Designing an antibody Fv against a helix-turn-helix protein

The target is a helix-turn-helix type 11 domain-containing protein from Anaerolineaceae.

Target sequence: MDKTNKTEPAVGGGGQGLRTRGSVRYLDYTLVNILRQLPAGEKISMTDLAAARGCSERELRARIEALRRAGYPILSSTAKGGSGYWLDPAPEAVKQWKARTVRRAVKIIGLANAVQLELWDGDDEHNLDN

Starting Fv: VH: EVQLQQSGADLVKPGASVKLSCTASGFTFTNYQMHWVKQRPEQGLEWIGRIIPANGSTKYDPKFQGKATITTDTSSNTAYLQLSSLTSEDTAVYYCASVNFSDDNLTEYWGQGTSVTVSS VL: DIQMTQSPASLSASVGETVTITCRASGNIKGNLAWYQQKQGKSPQLLVYSASNLADGVPSRFSGSGSGTQYSLKINSLQPEDFGSYYCQHYNVHYRTFGGGTKLEIK

In silico complex, binder last:
């Protein structure tokens, strides 16, 4: 999939623009505009944002990731009252979102490290004396 | 060709309910927001609310909370506006409009309007 | 809640004149403003979105401008078909708010 990460046209192709992975990486600036439109303190759910943009939730997550990697302060929450996205460049808001995100990542790493095959016995018996 | 076809005029009595329809053709219904707008005789436009047909999510102007209910039937590409407990204040033309944010341009289509008259 | 104050409420002008209609938002709406034309007995039609972008098929004699809380629709060289009512509207993915409207009549 090397043809999607070039600033020049692919061999035999007329493609233009910045492409960075997989089939095509887009910076979906319409998503930025939708999020910028939100009143202060409001957010939009993943399902509503994907529907409004006419894409799947899987594709929406990929577009949000691309925008975050490009530096856009797209924040999110899974708090009670529903998850949602919003745009907020305020340093404290970004700091709080980063802290929550890092804590989740540490828990995921911890879960991955907890699986130990020497504690699992493939014959449906556990061998815990090692 | 893109069209929004609205149901015909209604004459209704106070206290009753009415359900207006707006049927879309010529586009993918689930890629649009469907909006409803009220216009009383010789008056301006009032936004009632909208629905996202893909997930059924609704938003209403506070003035219409409890008065209006917006639903869709995606199998028939139809949006509905139900108005309850009708009064003379509900006499108006009601428009549906489709709005698409899925491309780089704002794309809108409007229905022809449905006249509702509330009288005893 | 954003409120839209549109002025003037009515306007009389002659063919060939230039007119300007204004909208003031109660808070910064960041250019998220549309202009609509409604001819007598017809549905509203989008003229301008994002404050200054003409919708498809709209003549270039129409122009929108503004930022923050102050927005304008300008119609250069009025034509007979420009009569009707004009509305501004603030919008976002959740809500929309219309201004009170301007009735444009030919003299």
């Amino acid at each position: 999939m090397d043809k999607t990460n070039k600033t020049e046209p692919a061999v035999g192709g007329g493609g233009q623009g910045l492409r960075t992975r997989g089939s095509v990486r887009y910076l979906d600036y319409t998503l930025v505009n939708i999020l910028r439109q939100l009143p202060a303190g409001e957010k939009i759910s993943m399902t509503d944002l994907a529907a409004a943009r006419g894409c799947s939730e899987r594709e929406l997550r990929a577009r949000i990731e691309a925008l975050r990697r490009a530096g856009y302060p797209i924040l999110s929450s899974t708090a009670k009252g529903g998850s949602g996205y919003w745009l907020d460049p305020a340093p404290e808001a970004v700091k709080q979102w980063k802290a929550r995100t890092v804590r989740r990542a540490v828990k995921i790493i911890g879960l991955a490290n907890a699986v130990q095959l020497e504690l699992w016995d493939g014959d449906d018996e556990h061998n815990l004396d090692n | 060709e893109v069209q929004l076809q609205q149901s015909g005029a209604d004459l209704v009595k106070p206290g009753a309910s009415v359900k207006l329809s707006c049927t879309a053709s010529g586009f993918t219904f689930t890629n649009y927001q469907m909006h409803w707008v009220k216009q009383r005789p010789e008056q301006g436009l009032e936004w009632i609310g909208r629905i996202i047909p893909a997930n059924g999510s609704t938003k209403y102007d506070p003035k219409f909370q409890g008065k209006a209910t917006i639903t869709t039937d995606t199998s028939s590409n139809t949006a509905y506006l139900q108005l309850s407990s009708l009064t003379s204040e509900d006499t108006a033309v009601y428009y549906c409009a489709s709005v698409n944010f899925s491309d780089d341009n704002l794309t809108e289509y409007w229905g022809q309007g449905t006249s509702v008259t509330v009288s005893s | 809640d954003i409120q839209m104050t549109q002025s003037p409420a009515s306007l009389s002008a002659s063919v060939g004149e230039t007119v300007t209609i204004t909208c003031r938002a109660s808070g910064n709406i960041k250019g998220n403003l549309a202009w609509y034309q409604q001819k007598q007995g017809k549905s509203p039609q989008l003229l301008v979105y994002s404050a200054s972008n003409l919708a498809d098929g709209v003549p270039s004699r129409f122009s929108g401008s503004g930022s923050g809380t102050q927005y304008s629709l300008k119609i250069n060289s009025l034509q007979p078909e420009d009569f009707g009512s004009y509305y501004c509207q603030h919008y976002n993915v959740h809500y929309r708010t219309f201004g009170g409207g301007t009735k444009l009549e030919i003299k």

The site spans helical residues from Tyr29 to Gln37 and Thr47 to Ala52, the loop between them, and a few others, including Leu87 on a strand. Antibody residues are marked VH or VL and numbered sequentially along each chain; unmarked residues are the target's. All structures and binding outcomes here are computer predictions, not measurements. Each mutant is compared with the parent sequence, the best design so far.

1. Does changing VH aspartate 103 to tyrosine, VL lysine 30 to proline and VL tyrosine 91 to phenylalanine bring stronger binding? The originals respectively graze Thr30 and Arg53, graze Arg36 and Leu38, and rest against Gln37. No, predicted binding weakens, and the parent stays. The mutant cannot be placed reliably, and no single mutation can be blamed.

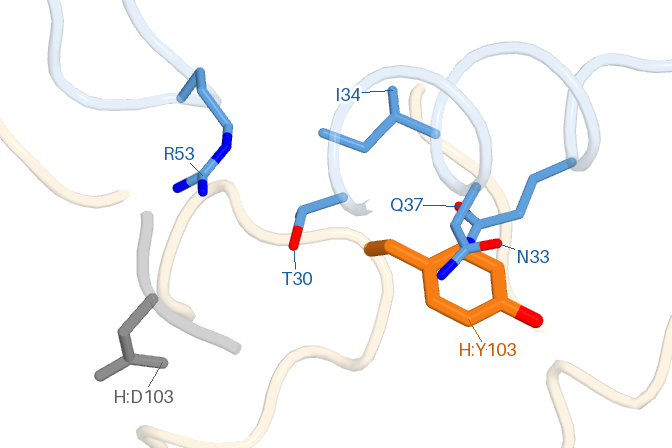
VH aspartate 103 (gray) to tyrosine (orange), overlaid on the parent's pose, with target residues including Thr30 and Arg53 in blue. Each close-up shows one of several predicted models, with close polar atoms joined by dashes; some don't hold up in repeat predictions, and the text doesn't count them.

2. Is binding preserved, improved or reduced by changing VL tyrosine 95 to serine, where CDR-L3 brushes Glu42? Reduced, the model predicts, so tyrosine stays. No dependable structure emerges; serine may be too short to reach Glu42.

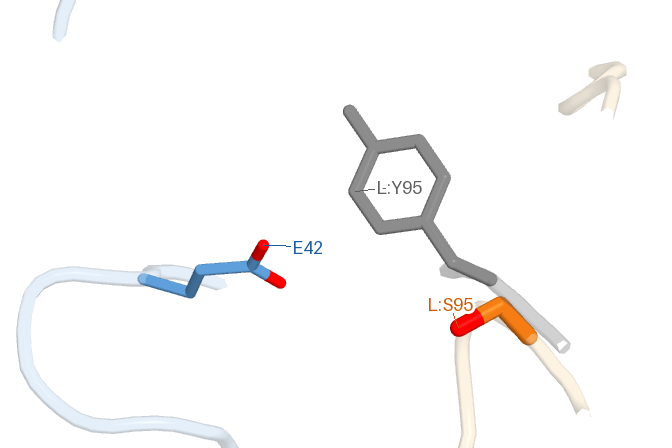
VL tyrosine 95 to serine, with Glu42.

3. Does changing VH serine 102 to asparagine, where CDR-H3 skims Arg53, weaken or strengthen the association? It is predicted to do neither, and serine stays. The Fv shifts, asparagine only grazes Thr30 and Arg53, and VH Phe101 loses its backbone hydrogen bond to Arg53, which appears dispensable.

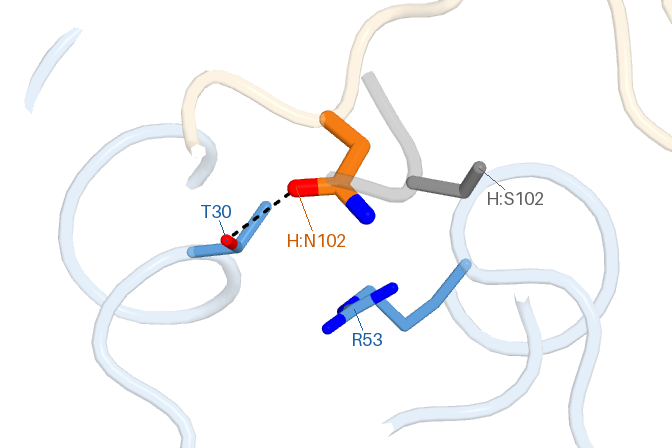
VH serine 102 to asparagine in the mutant's pose, with Thr30 and Arg53.

4. Could changing VH asparagine 55 to arginine, where CDR-H2 hydrogen-bonds to Asp48, weaken the interaction? Yes, weakening is predicted, so asparagine stays. The mutant's placement is uncertain, but arginine may be too long here despite its complementary charge.

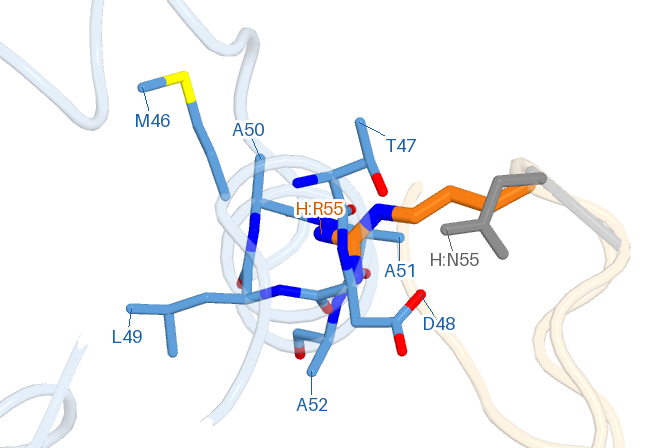
VH asparagine 55 to arginine, overlaid on the parent's pose, with Thr47, Asp48 and Ala51.

5. Does changing VH asparagine 31 to glycine, where CDR-H1 just reaches Gly54, bring stronger binding? Yes, stronger binding is predicted, and glycine is kept. It lightly contacts Ala51 through Gly54 as the Fv shifts. VH Ile52 gains contact with Ala52, VH Asn55 meets Ala51, and VL Lys30 hydrogen-bonds to the Leu38 backbone. Removing the side chain probably lets the Fv settle closer.

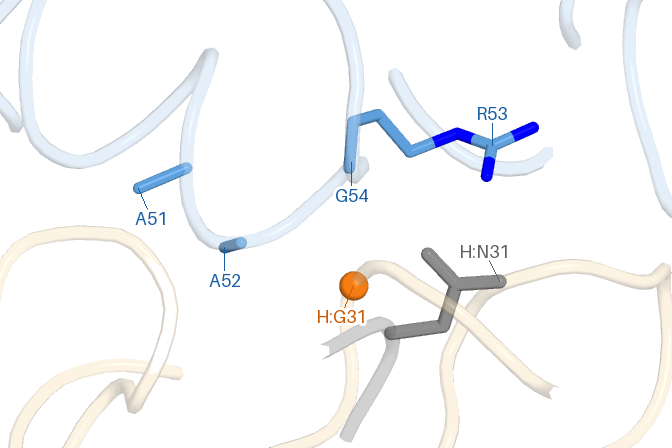
VH asparagine 31 to glycine in the mutant's pose, with Ala51 through Gly54.

6. Is binding preserved, improved or reduced by changing VL lysine 30 to arginine, where CDR-L1 bonds to the Leu38 backbone? Improved, by prediction, and arginine carries forward. It hydrogen-bonds to the backbones of both Arg36 and Leu38, probably because its branched tip can bridge separate carbonyls.

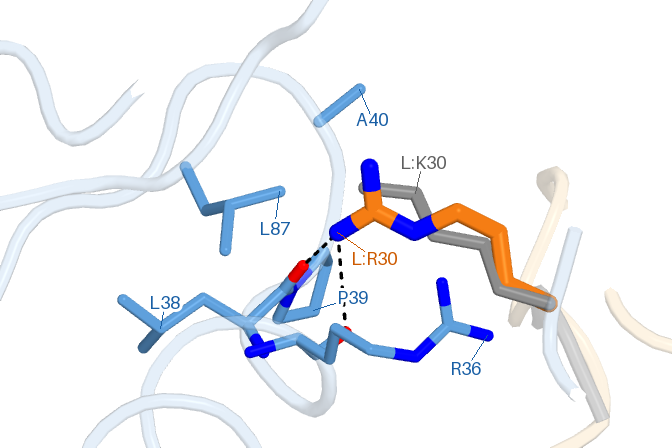
VL lysine 30 to arginine, with Arg36, Leu38 and Leu87.

7. Does changing VH asparagine 55 to histidine, VH phenylalanine 101 to proline and VL histidine 90 to leucine weaken or strengthen the association? The asparagine bonds to Asp48 and the Thr47 backbone and touches Ala51, the phenylalanine lies against Ile34 and Gln37, and VL His90 grazes Gln37 and Pro39. The modelled association weakens, and the parent stays. In a shifted pose, VH His55 keeps only Ala51, proline merely brushes Thr30 and Ala52, and leucine has no lasting contact. These losses, with that of the VH Ser57 bond to Asp48, apparently outweigh a new VH Lys59 salt bridge to Asp48 and VL Asn28 contacts with Ala40.

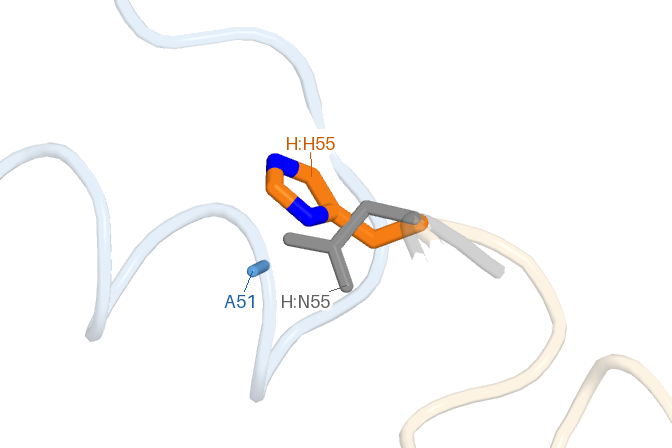
VH asparagine 55 to histidine in the mutant's pose, with Ala51.

8. Could changing VL arginine 30 to leucine, where it bonds to the Arg36 and Leu38 backbones, weaken the interaction? Yes, it is expected to, so arginine stays. Leucine only grazes those residues, and its side chain's inability to donate hydrogen bonds is the likely cause.

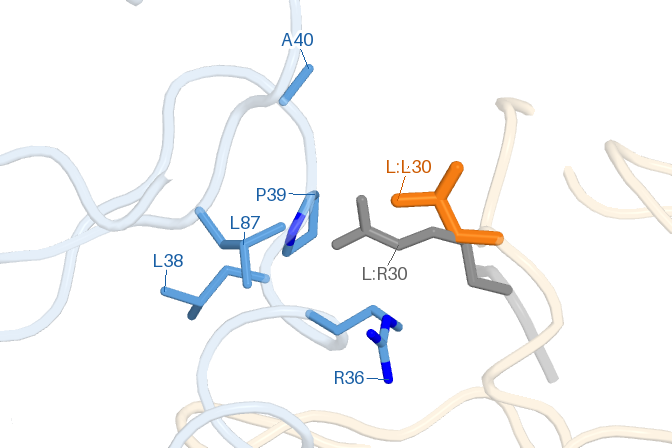
VL arginine 30 to leucine, with Arg36 and Leu38.

9. Does changing VL histidine 94 to arginine bring stronger binding? This CDR-L3 histidine nestles against Leu38 and Ile44 and hydrogen-bonds to the Lys43 backbone. No, predicted binding weakens greatly, and the parent stays. Without a reliable structure, the cause is unclear.

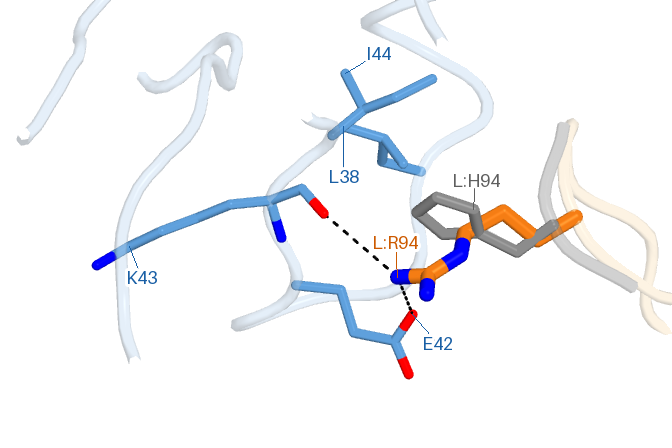
VL histidine 94 to arginine, with Leu38, Glu42, Lys43 and Ile44.

10. Is binding preserved, improved or reduced when VL histidine 94 to arginine accompanies VH isoleucine 52 to phenylalanine and VH asparagine 105 to aspartate? The histidine sits as before, the isoleucine lies against Asp48, Ala51 and Ala52, and the asparagine has no stable contact. Improved, the model predicts, and all three are kept. Arginine retains Leu38 and Ile44 and forms a salt bridge with Glu42, phenylalanine keeps isoleucine's partners, and aspartate remains unengaged. VH Asp104 now bonds to Asn33 and the VL Val93 backbone to Gln37, while VL Arg30 trades the Arg36 backbone for that of Leu87. Since arginine alone fares badly, its effect seems to depend on its companions; none earns individual credit.

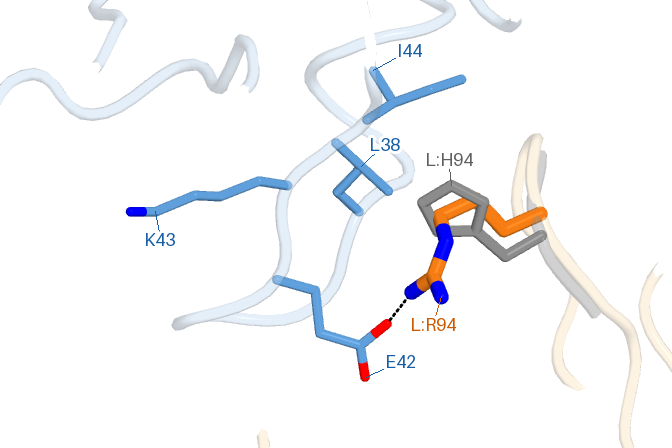
VL histidine 94 to arginine in the triple mutant's pose, with Leu38, Glu42 and Ile44.

11. Does changing VH serine 57 to glutamine, where CDR-H2 hydrogen-bonds to Asp48, weaken or strengthen the association? It weakens the computed association, so serine stays. Glutamine scarcely contacts Asp48, and CDR-H3 rearranges its contacts around Tyr29, Thr30 and Asn33. The longer side chain probably overshoots the carboxylate.

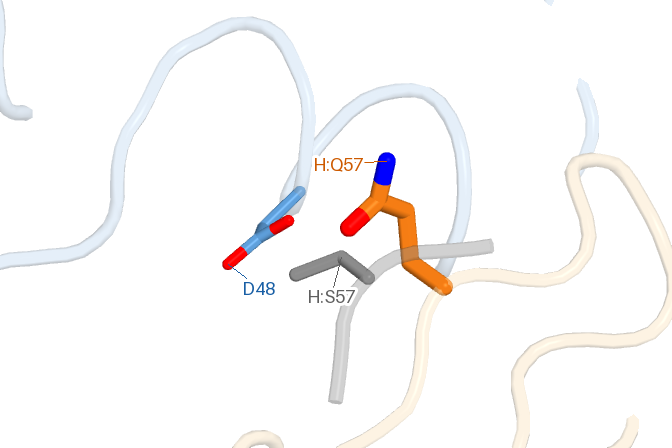
VH serine 57 to glutamine, with Asp48.

12. Could changing VH phenylalanine 101 to tryptophan, where CDR-H3 presses against Ile34 and Gln37, weaken the interaction? Yes, a large loss is predicted, and phenylalanine stays. Tryptophan leaves Ile34 and only skims Thr30, Asn33, Gln37 and Arg53, although the VH Asp103 backbone gains a bond to Thr30. The larger ring probably cannot fit the same space.

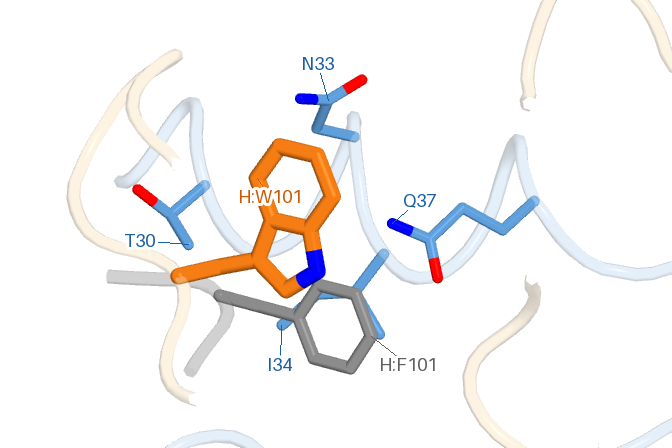
VH phenylalanine 101 to tryptophan, with Thr30, Asn33, Ile34 and Gln37.

13. Does changing VH aspartate 103 to arginine, at a CDR-H3 position now lacking consistent contact, bring stronger binding? Yes, predicted binding strengthens, and arginine is kept. It lies against Tyr29 and bonds through its backbone to Thr30, while the VH Ser102 backbone replaces VH Asp104 as Asn33's partner. Arginine's length and flat tip plausibly suit the aromatic ring.

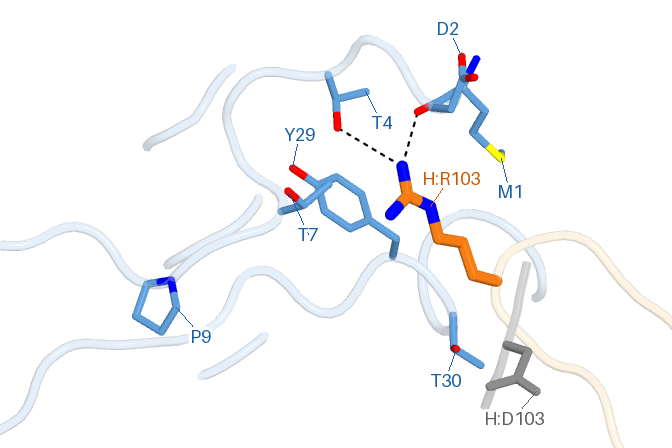
VH aspartate 103 to arginine, with Asp2, Thr7, Tyr29 and Thr30.

14. Is binding preserved, improved or reduced by changing VL tyrosine 95 to phenylalanine, now that the tyrosine both leans on and hydrogen-bonds to Glu42? Reduced, by prediction, so tyrosine stays. The ring contact survives without the bond, while VL Asn92 gains Leu38 and VL Arg94 bonds to the Lys43 backbone. Given the serine result, this position seems to need a hydroxyl held at a ring's length.

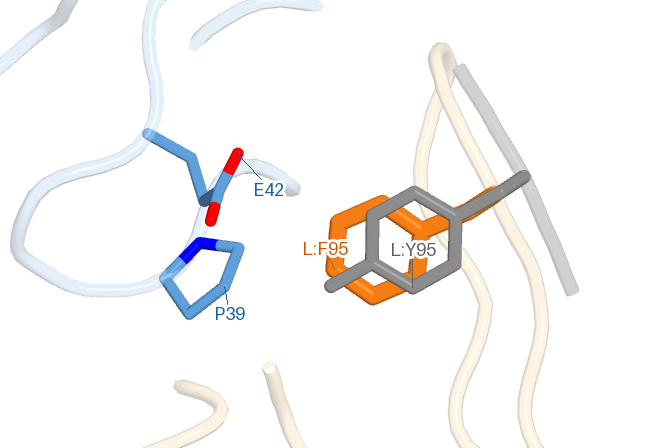
VL tyrosine 95 to phenylalanine, with Pro39 and Glu42.

15. Does changing VL arginine 96 to serine, at a CDR-L3 position without lasting target contact, weaken or strengthen the association? Neither, in the model, and arginine stays. Serine is equally unengaged, which may explain this, although a shift brings VL Asn28 against Ala40, VL Arg30 against Pro39 and VL Asn92 against Leu38.

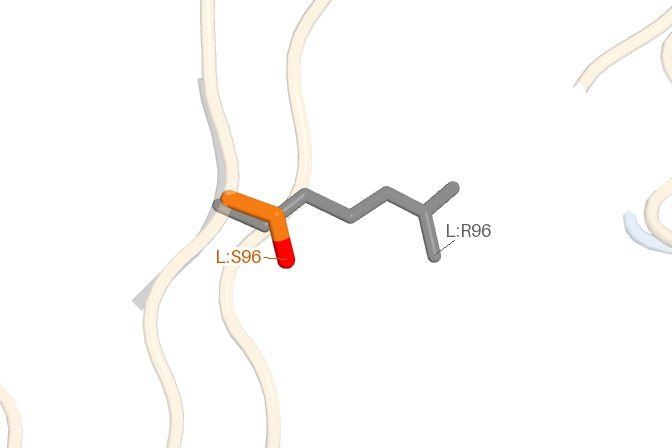
VL arginine 96 to serine in the mutant's pose, with no target residue near enough to draw.

16. Could changing VH alanine 54 to glycine, where CDR-H2 rests on Ala51, weaken the interaction? Yes, weakening is expected, and alanine stays. Glycine loses that contact, VH Asn55 loses its bonds to Thr47 and Asp48, and VL Val93 leaves Leu38. The methyl group probably supplies packing and steadies the loop.

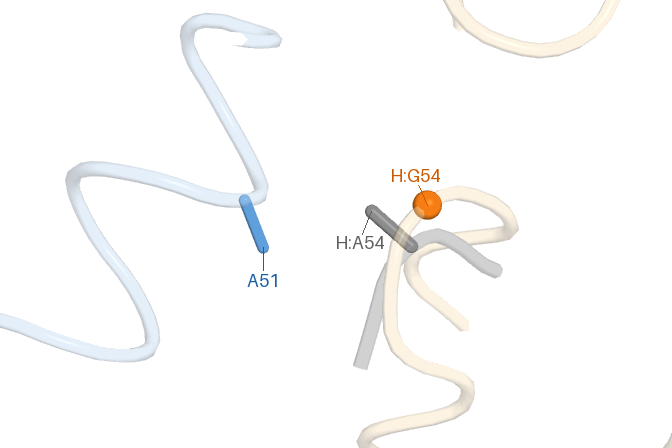
VH alanine 54 to glycine, with Ala51.

The best design is mutant 13, predicted to bind far better than the starting Fv. It has acquired VH Gly31, VH Phe52, VH Arg103, VH Asp105, VL Arg30 and VL Arg94, and its interface is modelled with confidence.

Final Fv: VH: EVQLQQSGADLVKPGASVKLSCTASGFTFTGYQMHWVKQRPEQGLEWIGRIFPANGSTKYDPKFQGKATITTDTSSNTAYLQLSSLTSEDTAVYYCASVNFSRDDLTEYWGQGTSVTVSS VL: DIQMTQSPASLSASVGETVTITCRASGNIRGNLAWYQQKQGKSPQLLVYSASNLADGVPSRFSGSGSGTQYSLKINSLQPEDFGSYYCQHYNVRYRTFGGGTKLEIK

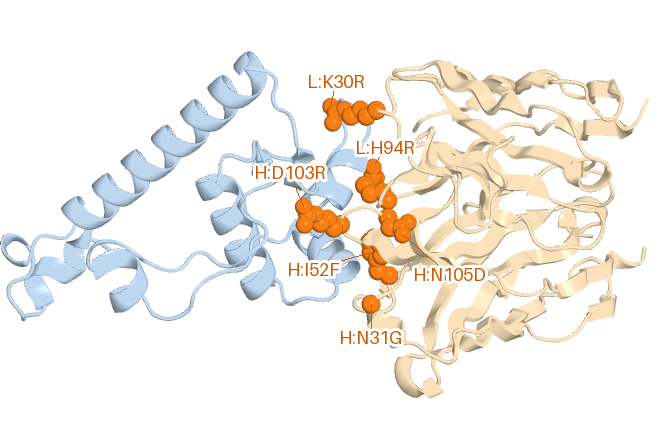
The final complex, with the target pale blue, the Fv pale orange and the mutated side chains as orange spheres.

Around Asp48 and Ala51, the predictions favor a close fit: glycine at VH 31, a hydrophobic side chain at VH 52, alanine at VH 54, and short hydrogen-bond donors at VH 55 and VH 57. On the other helix, they favor phenylalanine at VH 101 against Ile34 and Gln37, and arginine at VH 103 against Tyr29. Along the target's loop, they favor arginine at VL 30 for backbone bonds, VL Val93 against Leu38 and Ile44, and tyrosine at VL 95 for Glu42. Arginine at VL 94 is supported only alongside VH Phe52 and VH Asp105. The predictions argue against larger side chains at VH 55, VH 57 and VH 101, glycine at VH 54, a nonpolar residue at VL 30, and removing either the ring or the hydroxyl at VL 95.